# Side-chain replacements in a nanobody directed at a thioredoxin

The target is a thiol-disulfide isomerase and thioredoxin from *Aeropyrum camini*.

Target sequence: MDGRMTKIVTAKDVKDVLRELDSSKKVVIDFWSPYCKPCEIIDKILLQLIESGECKDMTIIKVNAVETPEAILTFSVLGLPTLILYEDGKEKARFYGAKDVEEIKEMLKC

Starting nanobody, numbered sequentially along the chain: EVQLQASGGGLVQAGGSLRLSCAASRSLFRSILNGWYRQAPGKQRELVASITLGGRTNYPDSVKGRFAISRDNAENTVYLQMNSLKPEDTAVYYCNTLDDGSRFFWGQGTQVTVSS

Modelled complex:
């Protein structure tokens, strides 16, 4: 293994997210809440894509919107689920709402 | 769609108190998270208080112990009690909500001015 792997982290506050954006080349921010049923589907698709090896060399940072309201403001999140792709500290894409596995793969460039 | 209206702002001397109100336009709205935010001239908007459906509150250190958020479900209103006000608290104050449809809605702001 050459050290390339996808990791999943859970943010405790907005600083955790900003730190990952500074330190990692490819970051996917996953905004969710326990009250968001479509968020469950997105999270299962992400896990499936990681386990299959289709999505590699990225950091997925999960942000519970109820626990981290400052992040909602910082990233201008309008609703859940929201996925935001960052590369080299810059936002490259985002989507809001339910998506299927192929739409997520395309967005994440897997 | 829900409309939020923030009110209760005004001019107050340092050390004084104000209570802000955030009223929702419809009683059928279910809110899982409510927040108060502020934006001072030339600064980014920042969180000052939040409350979950279960009643758990969160405050940044800059206002902790001085501000208190509460909600009254019967009146469909969220309050921000602001005590020991400082000139640094001068800002436009906004409220928002996360509804059970997983959308965020923002209210119009109310001006709070704290004179020294």
């Amino acid at each position: 293994m050459d050290g390339r792997m996808t990791k999943i982290v859970t943010a405790k506050d907005v600083k955790d997210v900003l730190r990952e954006l500074d330190s990692s080349k490819k970051v996917v921010i996953d905004f969710w809440s326990p009250y968001c049923k479509p968020c469950e589907i997105i999270d299962k698709i992400l896990l499936q894509l990681i386990e299959s090896g289709e999505c590699k060399d990225m950091t997925i940072i999960k942000v519970n919107a109820v626990e981290t309201p400052e992040a909602i403001l910082t990233f201008s999140v309008l609703g859940l689920p929201t996925l935001i792709l960052y590369e080299d500290g810059k936002e490259k894409a985002r989507f809001y709402g339910a998506k299927d596995v192929e739409e997520i793969k395309e967005m994440l460039k897997c | 769609e829900v409309q939020l209206q923030a009110s209760g702002g005004g001019l107050v001397q340092a050390g004084g108190s104000l209570r802000l109100s955030c009223a929702a336009s419809r009683s059928l709205f279910r809110s899982i998270l409510n927040g108060w935010y502020r934006q001072a001239p030339g600064k980014q908007r920042e969180l000052v208080a939040s409350i979950t459906l279960g009643g758990r509150t969160n405050y940044p250190d800059s206002v902790k112990g001085r501000f208190a958020i509460s909600r009254d479900n019967a009146e469909n209103t969220v309050y921000l009690q602001m005590n020991s006000l400082k000139p640094e608290d001068t800002a436009v104050y906004y409220c928002n909500t996360l509804d059970d449809g997983s959308r965020f809605f923002w209210g119009q702001g109310t001006q709070v001015t704290v004179s020294s």

All structures and effects described here come from computational assessment of the interface, and none has been measured experimentally.

## 1. Position 58

The mutant carries lysine in place of Asn58, a CDR2 residue with no consistent contact with the target. Predicted binding is unchanged, and the starting design remains the current lead. Lys58 donates a hydrogen bond to the backbone of the target's Glu67, but a bond that probably competes with water may bring little net benefit.

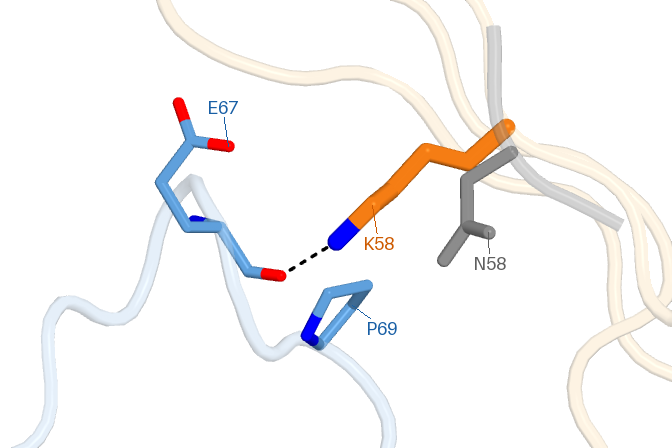
Lysine in place of Asn58 near the target's Glu67 and Pro69, with the old side chain in gray, the new one in orange and target residues in blue. Here and below, any dashes link polar atoms that lie close in one sampled model; the text follows the consensus of the predictions, so the two can differ.

## 2. Position 102

In CDR3, methionine is introduced in place of Ser102, which rests against the target's Leu80 and shares a backbone hydrogen bond with it. The modelled interface improves, and this mutant becomes the current lead. Met102 keeps both interactions and also reaches Tyr35 and Cys36 of the target. Its long, flexible, nonpolar side chain probably covers hydrophobic surface that serine is too short to bury.

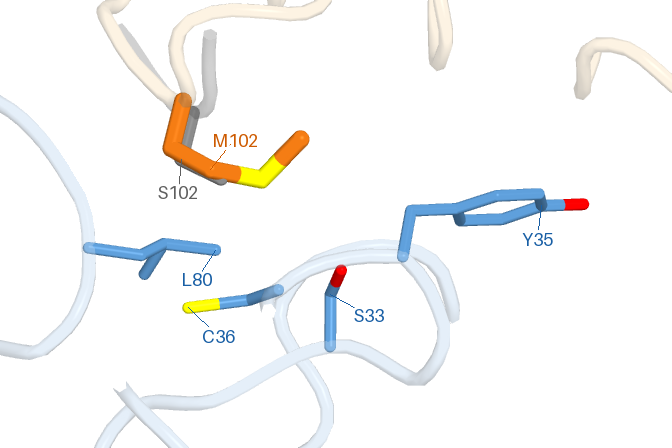
Methionine in place of Ser102, with the target's Ser33, Tyr35, Cys36 and Leu80.

## 3. Position 104

This mutant has tyrosine in place of Phe104. The CDR3 phenylalanine lies against the target's Ile72, Val77, Leu78 and Gly79, and its backbone is hydrogen-bonded to that of Leu78.

The replacement is predicted to strengthen binding and joins Met102 in the current lead. Tyr104 preserves all these contacts, while the binder's framework residue Tyr37 gains a hydrogen bond to the backbone of the target's Pro69. No partner is evident for the added hydroxyl, so the benefit may come from a subtle adjustment of fit.

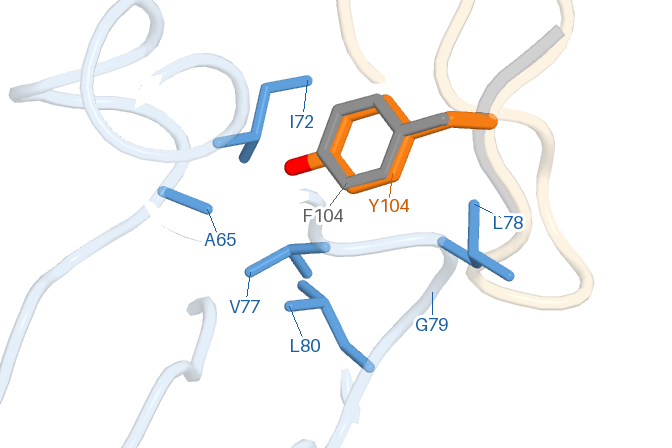
Tyrosine in place of Phe104, with the target's Ala65, Ile72 and Val77 to Leu80.

## 4. Position 101

Tyrosine is placed in CDR3 in place of Gly101, which only grazes the target's Tyr96. The result is a large predicted loss, and the current lead is retained. The new ring has equally marginal contact with that target residue, so the contacts do not explain the effect. Glycine may allow a backbone conformation that positions the neighbouring Met102 and Tyr104.

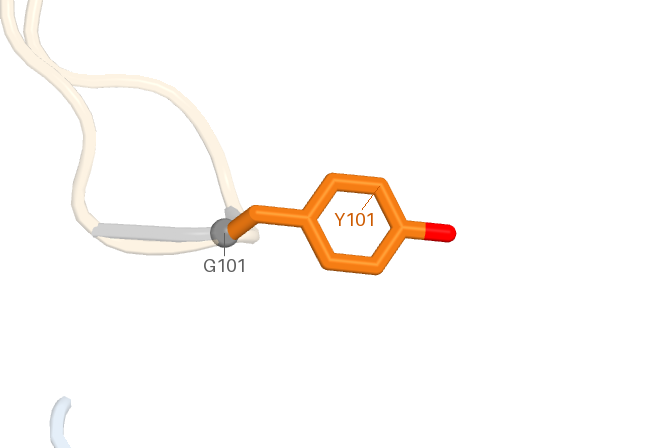
Tyrosine in place of Gly101, with no target residue near enough to be drawn.

## 5. Positions 50, 102 and 103

Three replacements are combined: leucine in place of Ser50 in CDR2, and, in CDR3, leucine in place of Met102 and tyrosine in place of Arg103. On the target, Ser50 brushes Pro69, Arg103 leans on Tyr96, and Met102 contacts Tyr35, Cys36 and Leu80.

Predicted binding is sharply reduced, and none of the three is kept. The mutant cannot be placed reliably on the target. Branched leucine may fit less well than methionine, or the added bulk at 50 or 103 may obstruct the approach, but these effects cannot be separated.

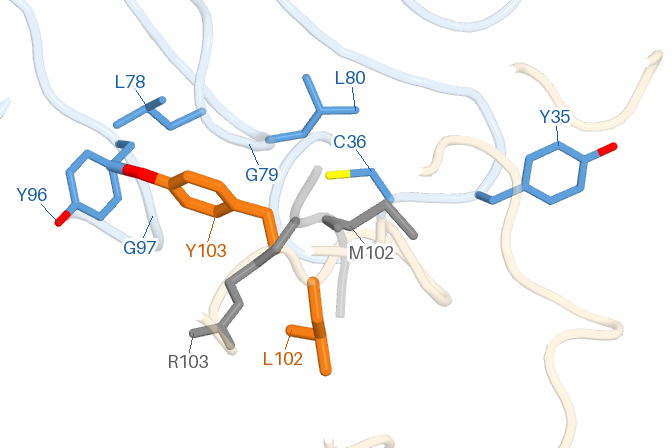
Leucine in place of Met102 and tyrosine in place of Arg103, with target residues including Tyr35, Cys36, Leu80 and Tyr96.

## 6. Position 56

The mutant has lysine in place of Arg56, the CDR2 residue that forms a salt bridge with the target's Glu67. The replacement is predicted to be tolerated, without advantage, so arginine stays. Lys56 maintains the salt bridge, suggesting that either cation serves. The hydrogen bond from the binder's Tyr37 to the target's Pro69 disappears at no evident cost, which argues against its being essential.

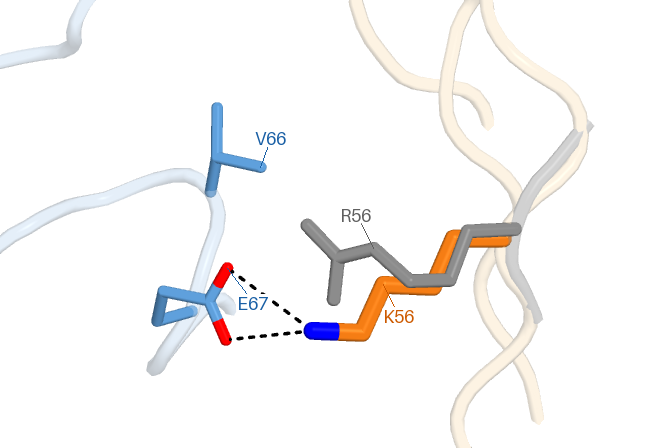
Lysine in place of Arg56, with the target's Val66 and Glu67.

## 7. Positions 56, 101 and 104

This mutant combines asparagine in place of Arg56, serine in place of Gly101 and lysine in place of Tyr104. On the target, the original residues respectively pair with Glu67, skim Tyr96, and cover Ile72 and Val77 to Gly79.

The set is predicted to be severely damaging, leaving the current lead as it is. No dependable binding geometry emerges. Removing a salt-bridge partner, restricting the glycine backbone and bringing a charge to a nonpolar patch could each contribute.

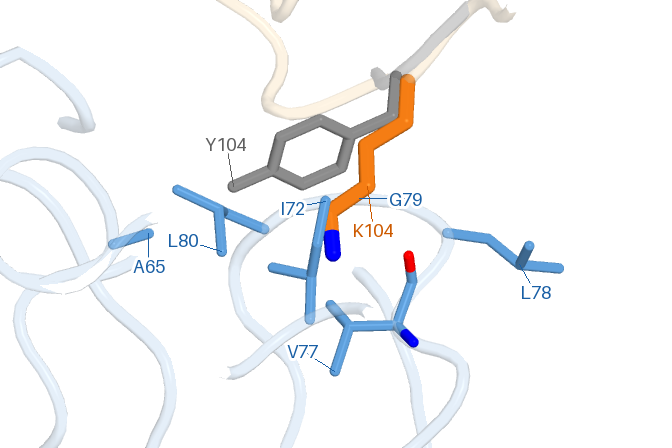
Lysine in place of Tyr104, superimposed on the earlier design's pose, with the target's Ala65, Ile72 and Val77 to Leu80.

## 8. Positions 53, 58 and 101

CDR2 receives phenylalanine in place of Leu53 and threonine in place of Asn58, while CDR3 receives alanine in place of Gly101. All three original residues touch the target only lightly: Leu53 at Tyr35, Asn58 at Glu67 and Pro69, and Gly101 at Tyr96.

The modelled interface deteriorates, and the mutant is set aside. Phe53 and Thr58 make no lasting contact, and Ala101 remains marginal. Such small contact changes do not identify a cause, although every mutant so far that lacks Gly101 shows a predicted loss.

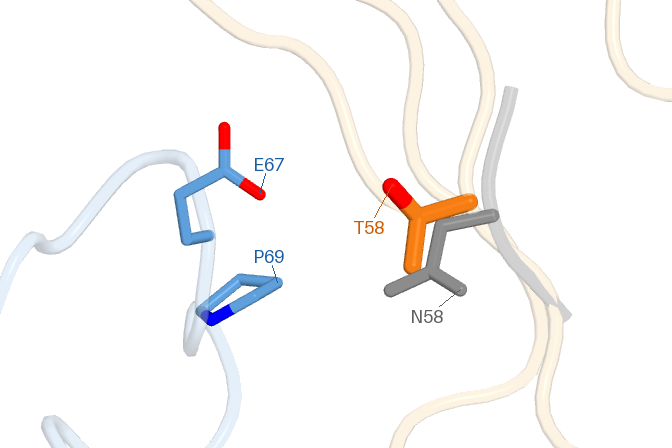
Threonine in place of Asn58, with the target's Glu67 and Pro69.

## 9. Position 104

Histidine is tested in place of Tyr104, whose ring lies on the target's Ile72 and Val77 to Gly79. The replacement is predicted to weaken binding greatly, and tyrosine is retained. The model no longer settles on a convincing complex. Aromatic character alone seems insufficient, since the smaller, more polar imidazole probably covers this hydrophobic surface poorly.

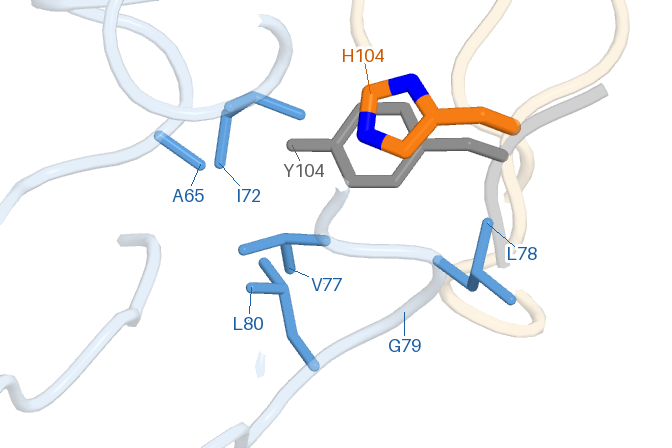
Histidine in place of Tyr104, with the target's Ala65, Ile72 and Val77 to Leu80.

## 10. Position 33

The mutant carries arginine in place of Leu33, a CDR1 residue in glancing contact with the target's Ala65, Val66 and Pro69. A large predicted loss follows, so the current lead stands. The binding orientation becomes uncertain. All three target neighbours are nonpolar, and a long, charged side chain would plausibly be difficult to accommodate or hydrate among them.

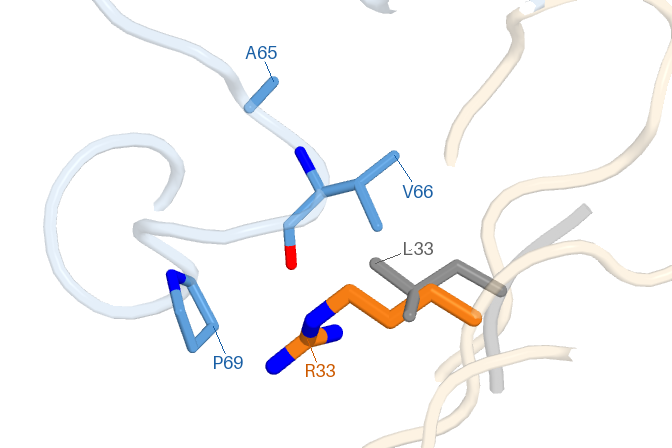
Arginine in place of Leu33, with the target's Ala65, Val66 and Pro69.

## 11. Positions 53, 96 and 104

The binder receives phenylalanine in place of Leu53, lysine in place of Asn96 and tryptophan in place of Tyr104. Leu53 lies at the fringe of the target's Tyr35. Asn96, at the base of CDR3, just reaches the target's Ile72, a residue that Tyr104 covers along with Val77 to Gly79.

Predicted binding is greatly reduced, and the replacements are discarded. No reliable arrangement of the complex is found. A larger ring and a new charge could both disturb the packing around Ile72, although no single replacement can be held responsible.

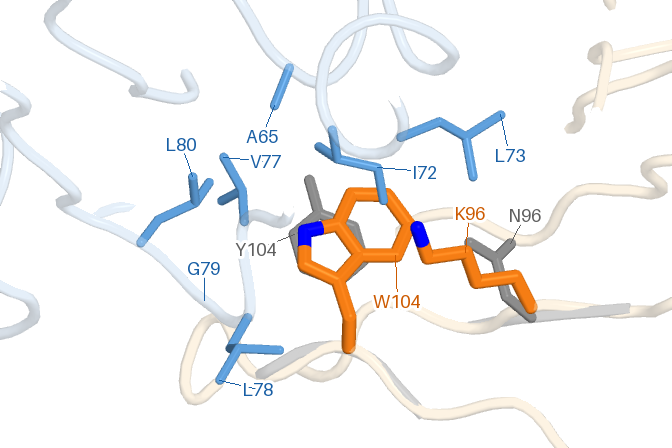
Tryptophan in place of Tyr104 and lysine in place of Asn96, overlaid on the earlier design's pose, with target residues including Ile72, Leu73 and Val77 to Leu80.

## 12. Position 96

Here the binder has tyrosine in place of Asn96, which makes only faint contact with the target's Ile72. The modelled interface deteriorates markedly, and asparagine is kept.

The new tyrosine grazes the target's Pro69. In the binder's framework, Arg45 gains a hydrogen bond to the backbone of the target's Leu73 and Trp106 meets Ile72, while Tyr37 loses its bond to Pro69. These rearrangements suggest that a bulky residue here disturbs the fit against the target helix, despite creating contacts.

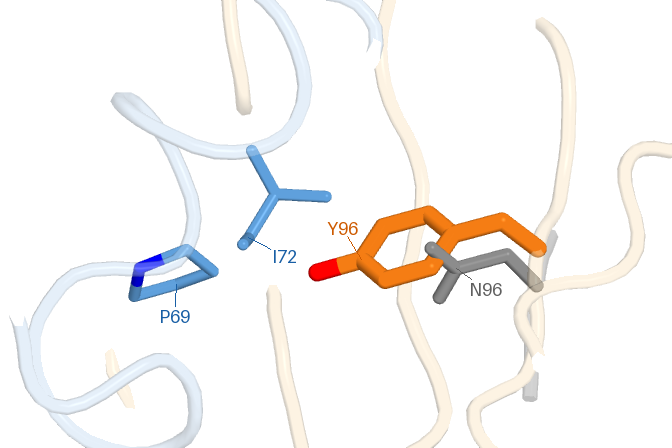
Tyrosine in place of the binder's Asn96, with the target's Pro69 and Ile72.

## 13. Positions 32, 54 and 58

This mutant has proline in place of Ile32 in CDR1, together with glutamate in place of Gly54 and lysine in place of Asn58 in CDR2. Ile32 sits against the target's Tyr35, Gly54 has no regular partner, and Asn58 skims the target's Glu67 and Pro69.

The combination is predicted to be advantageous, and all three replacements enter the current lead. Pro32 keeps the contact with Tyr35, which Glu54 now both lies against and hydrogen-bonds. Lys58 rests along Glu67 and bonds to its backbone. Proline may stiffen CDR1 while CDR2 extends the interface, but the gain belongs to the set, and Lys58 alone was neutral in the starting design.

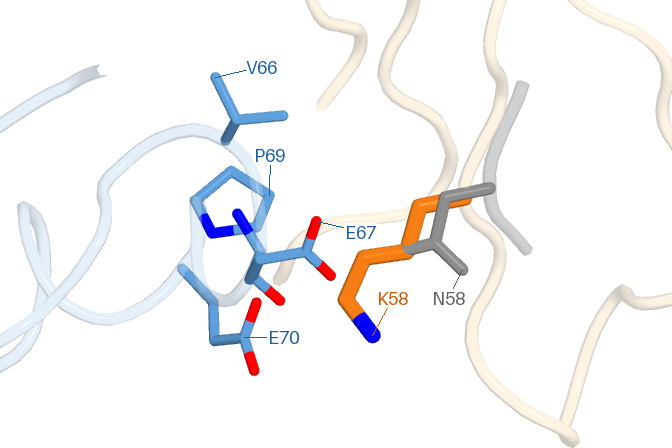
Lysine in place of Asn58, with the target's Val66, Glu67, Pro69 and Glu70.

## 14. Position 104

Asparagine is introduced in place of Tyr104, which covers the target's Ile72 and Val77 to Gly79 and bonds to the Leu78 backbone. The replacement is predicted to be highly damaging and is not adopted.

Asn104 preserves the backbone hydrogen bond but loses all the packing. The binder's Tyr37 also loses its bond to the target's Pro69, and Glu54 no longer lies against Tyr35. Backbone pairing therefore appears insufficient without a ring to bury the adjacent nonpolar surface.

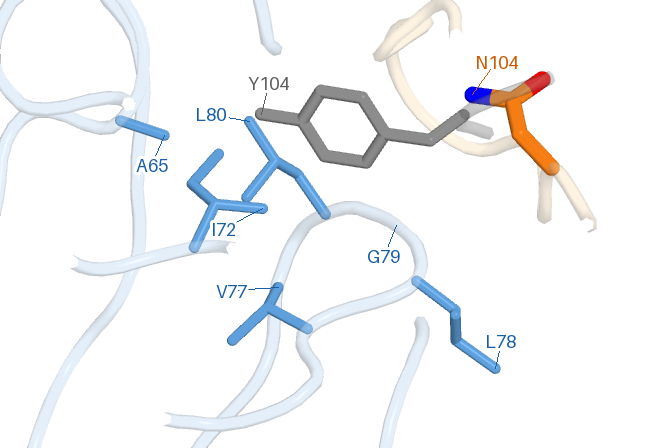
Asparagine in place of Tyr104, with the target's Ala65, Ile72 and Val77 to Leu80.

## 15. Position 52

The mutant has asparagine in place of Thr52, a CDR2 residue in light contact with the target's Tyr35 and Val66. Predicted binding is essentially unchanged, and threonine remains. Asn52 only brushes Val66. The binder's Leu33 settles against the target's Val66 and Pro69, while Glu54 loses its packing on Tyr35, and these changes may offset each other.

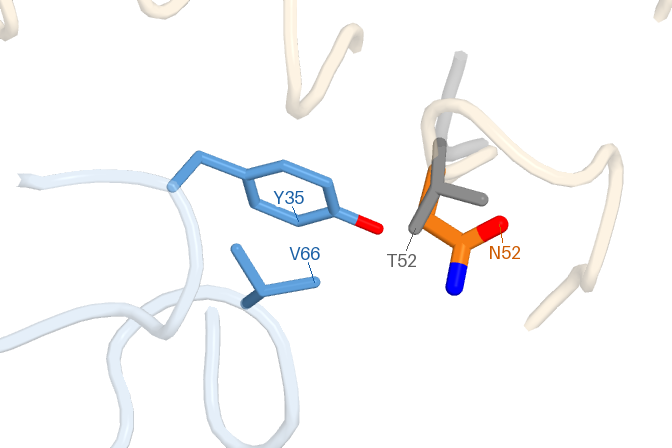
Asparagine in place of Thr52, with the target's Tyr35 and Val66.

## 16. Positions 33, 50 and 98

Each CDR receives one replacement: glycine in place of Leu33, aspartate in place of Ser50 and isoleucine in place of Leu98. Their original contacts with the target are slight, with Leu33 near Ala65 and Val66, Ser50 near Pro69, and Leu98 near Ser33 and Leu80.

The mutant shows a large predicted loss and does not displace the current lead. The binder shifts on the target: Asp50 bonds to Tyr35 and meets Val66, Ile98 lies against Tyr35, and Gly33 grazes it. In the framework, Gln44 and Arg45 engage the target's Glu70. Tyr37 now rests on the target's Pro69 but loses its hydrogen bond there and its contact with Leu73, and Leu47 leaves Pro69. The new contacts apparently fail to compensate for the original fit.

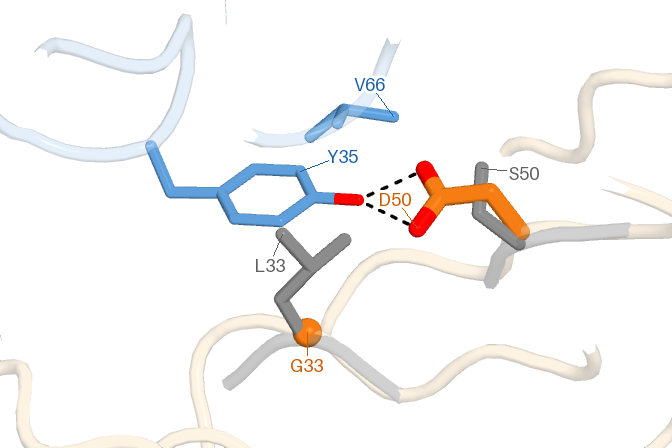
Aspartate in place of Ser50 and glycine in place of Leu33, with the old binder superimposed on the new pose beside the target's Tyr35 and Val66.

## 17. Position 54

Aspartate is tested in place of Glu54, which lies against the target's Tyr35 and hydrogen-bonds to it. The replacement is predicted to be tolerated, and the current lead keeps glutamate. The shorter Asp54 has no stable target contact, while the binder's Lys58 gains a salt bridge with the target's Glu70. Either this compensates, or the Glu54 contacts contribute little.

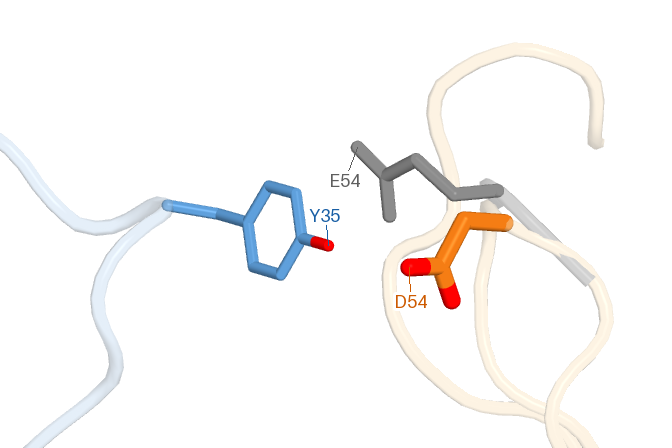
Aspartate in place of Glu54, with the target's Tyr35.

## 18. Position 58

The mutant carries methionine in place of Lys58, which runs along the target's Glu67 and bonds to its backbone. There is no appreciable predicted gain or loss, so lysine stays. Met58 gives up the hydrogen bond but contacts both Glu67 and Pro69 of the target. A positive charge therefore seems dispensable here, perhaps because nonpolar contact can substitute.

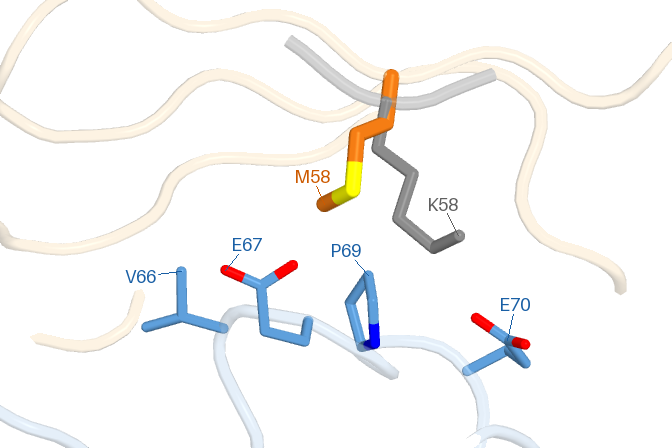
Methionine in place of Lys58, with the target's Val66, Glu67, Pro69 and Glu70.

## The resulting design and the preferences of the target

The best design is mutant 13, which differs from the start by Pro32, Glu54, Lys58, Met102 and Tyr104. Its predicted binding is greatly improved over the starting nanobody, and its interface is modelled with confidence.

Final sequence: EVQLQASGGGLVQAGGSLRLSCAASRSLFRSPLNGWYRQAPGKQRELVASITLEGRTKYPDSVKGRFAISRDNAENTVYLQMNSLKPEDTAVYYCNTLDDGMRYFWGQGTQVTVSS

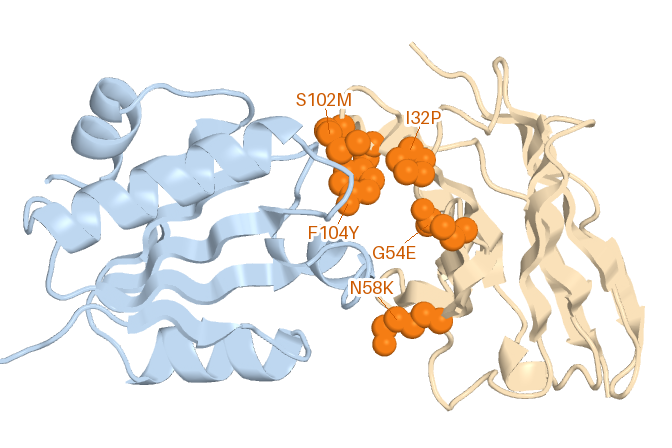
The final complex, with the target in pale blue, the binder in pale orange and the side chains that differ from the start as orange spheres.

The predictions favor a CDR3 that pairs its backbone with the target's Leu78 and Leu80 and buries the surrounding nonpolar surface. At binder position 102 they favor methionine, which spans the target's Tyr35, Cys36 and Leu80. Position 104, over the target's Ile72 and Val77 to Gly79, prefers tyrosine, followed by phenylalanine. The binder's framework residues Tyr37, Arg45, Leu47 and Trp106 complete the interface at the target's Pro69 and Leu73, although none was varied.

The periphery appears more permissive. Pro32, Glu54 and Lys58 are favored as a group around the target's Tyr35 and Glu67, yet the binder also accepts asparagine at 52, aspartate at 54, lysine at 56 and methionine at 58.

The predictions disfavor histidine or asparagine at binder position 104, arginine at 33, and tyrosine at 96 or 101. Lysine and tryptophan at 104, and smaller replacements of Gly101, are suspect only from combined mutants. Light contact with the target does not make a position free to change: the models favor keeping Leu33, Asn96 and Gly101, probably because they let the main contacts fit.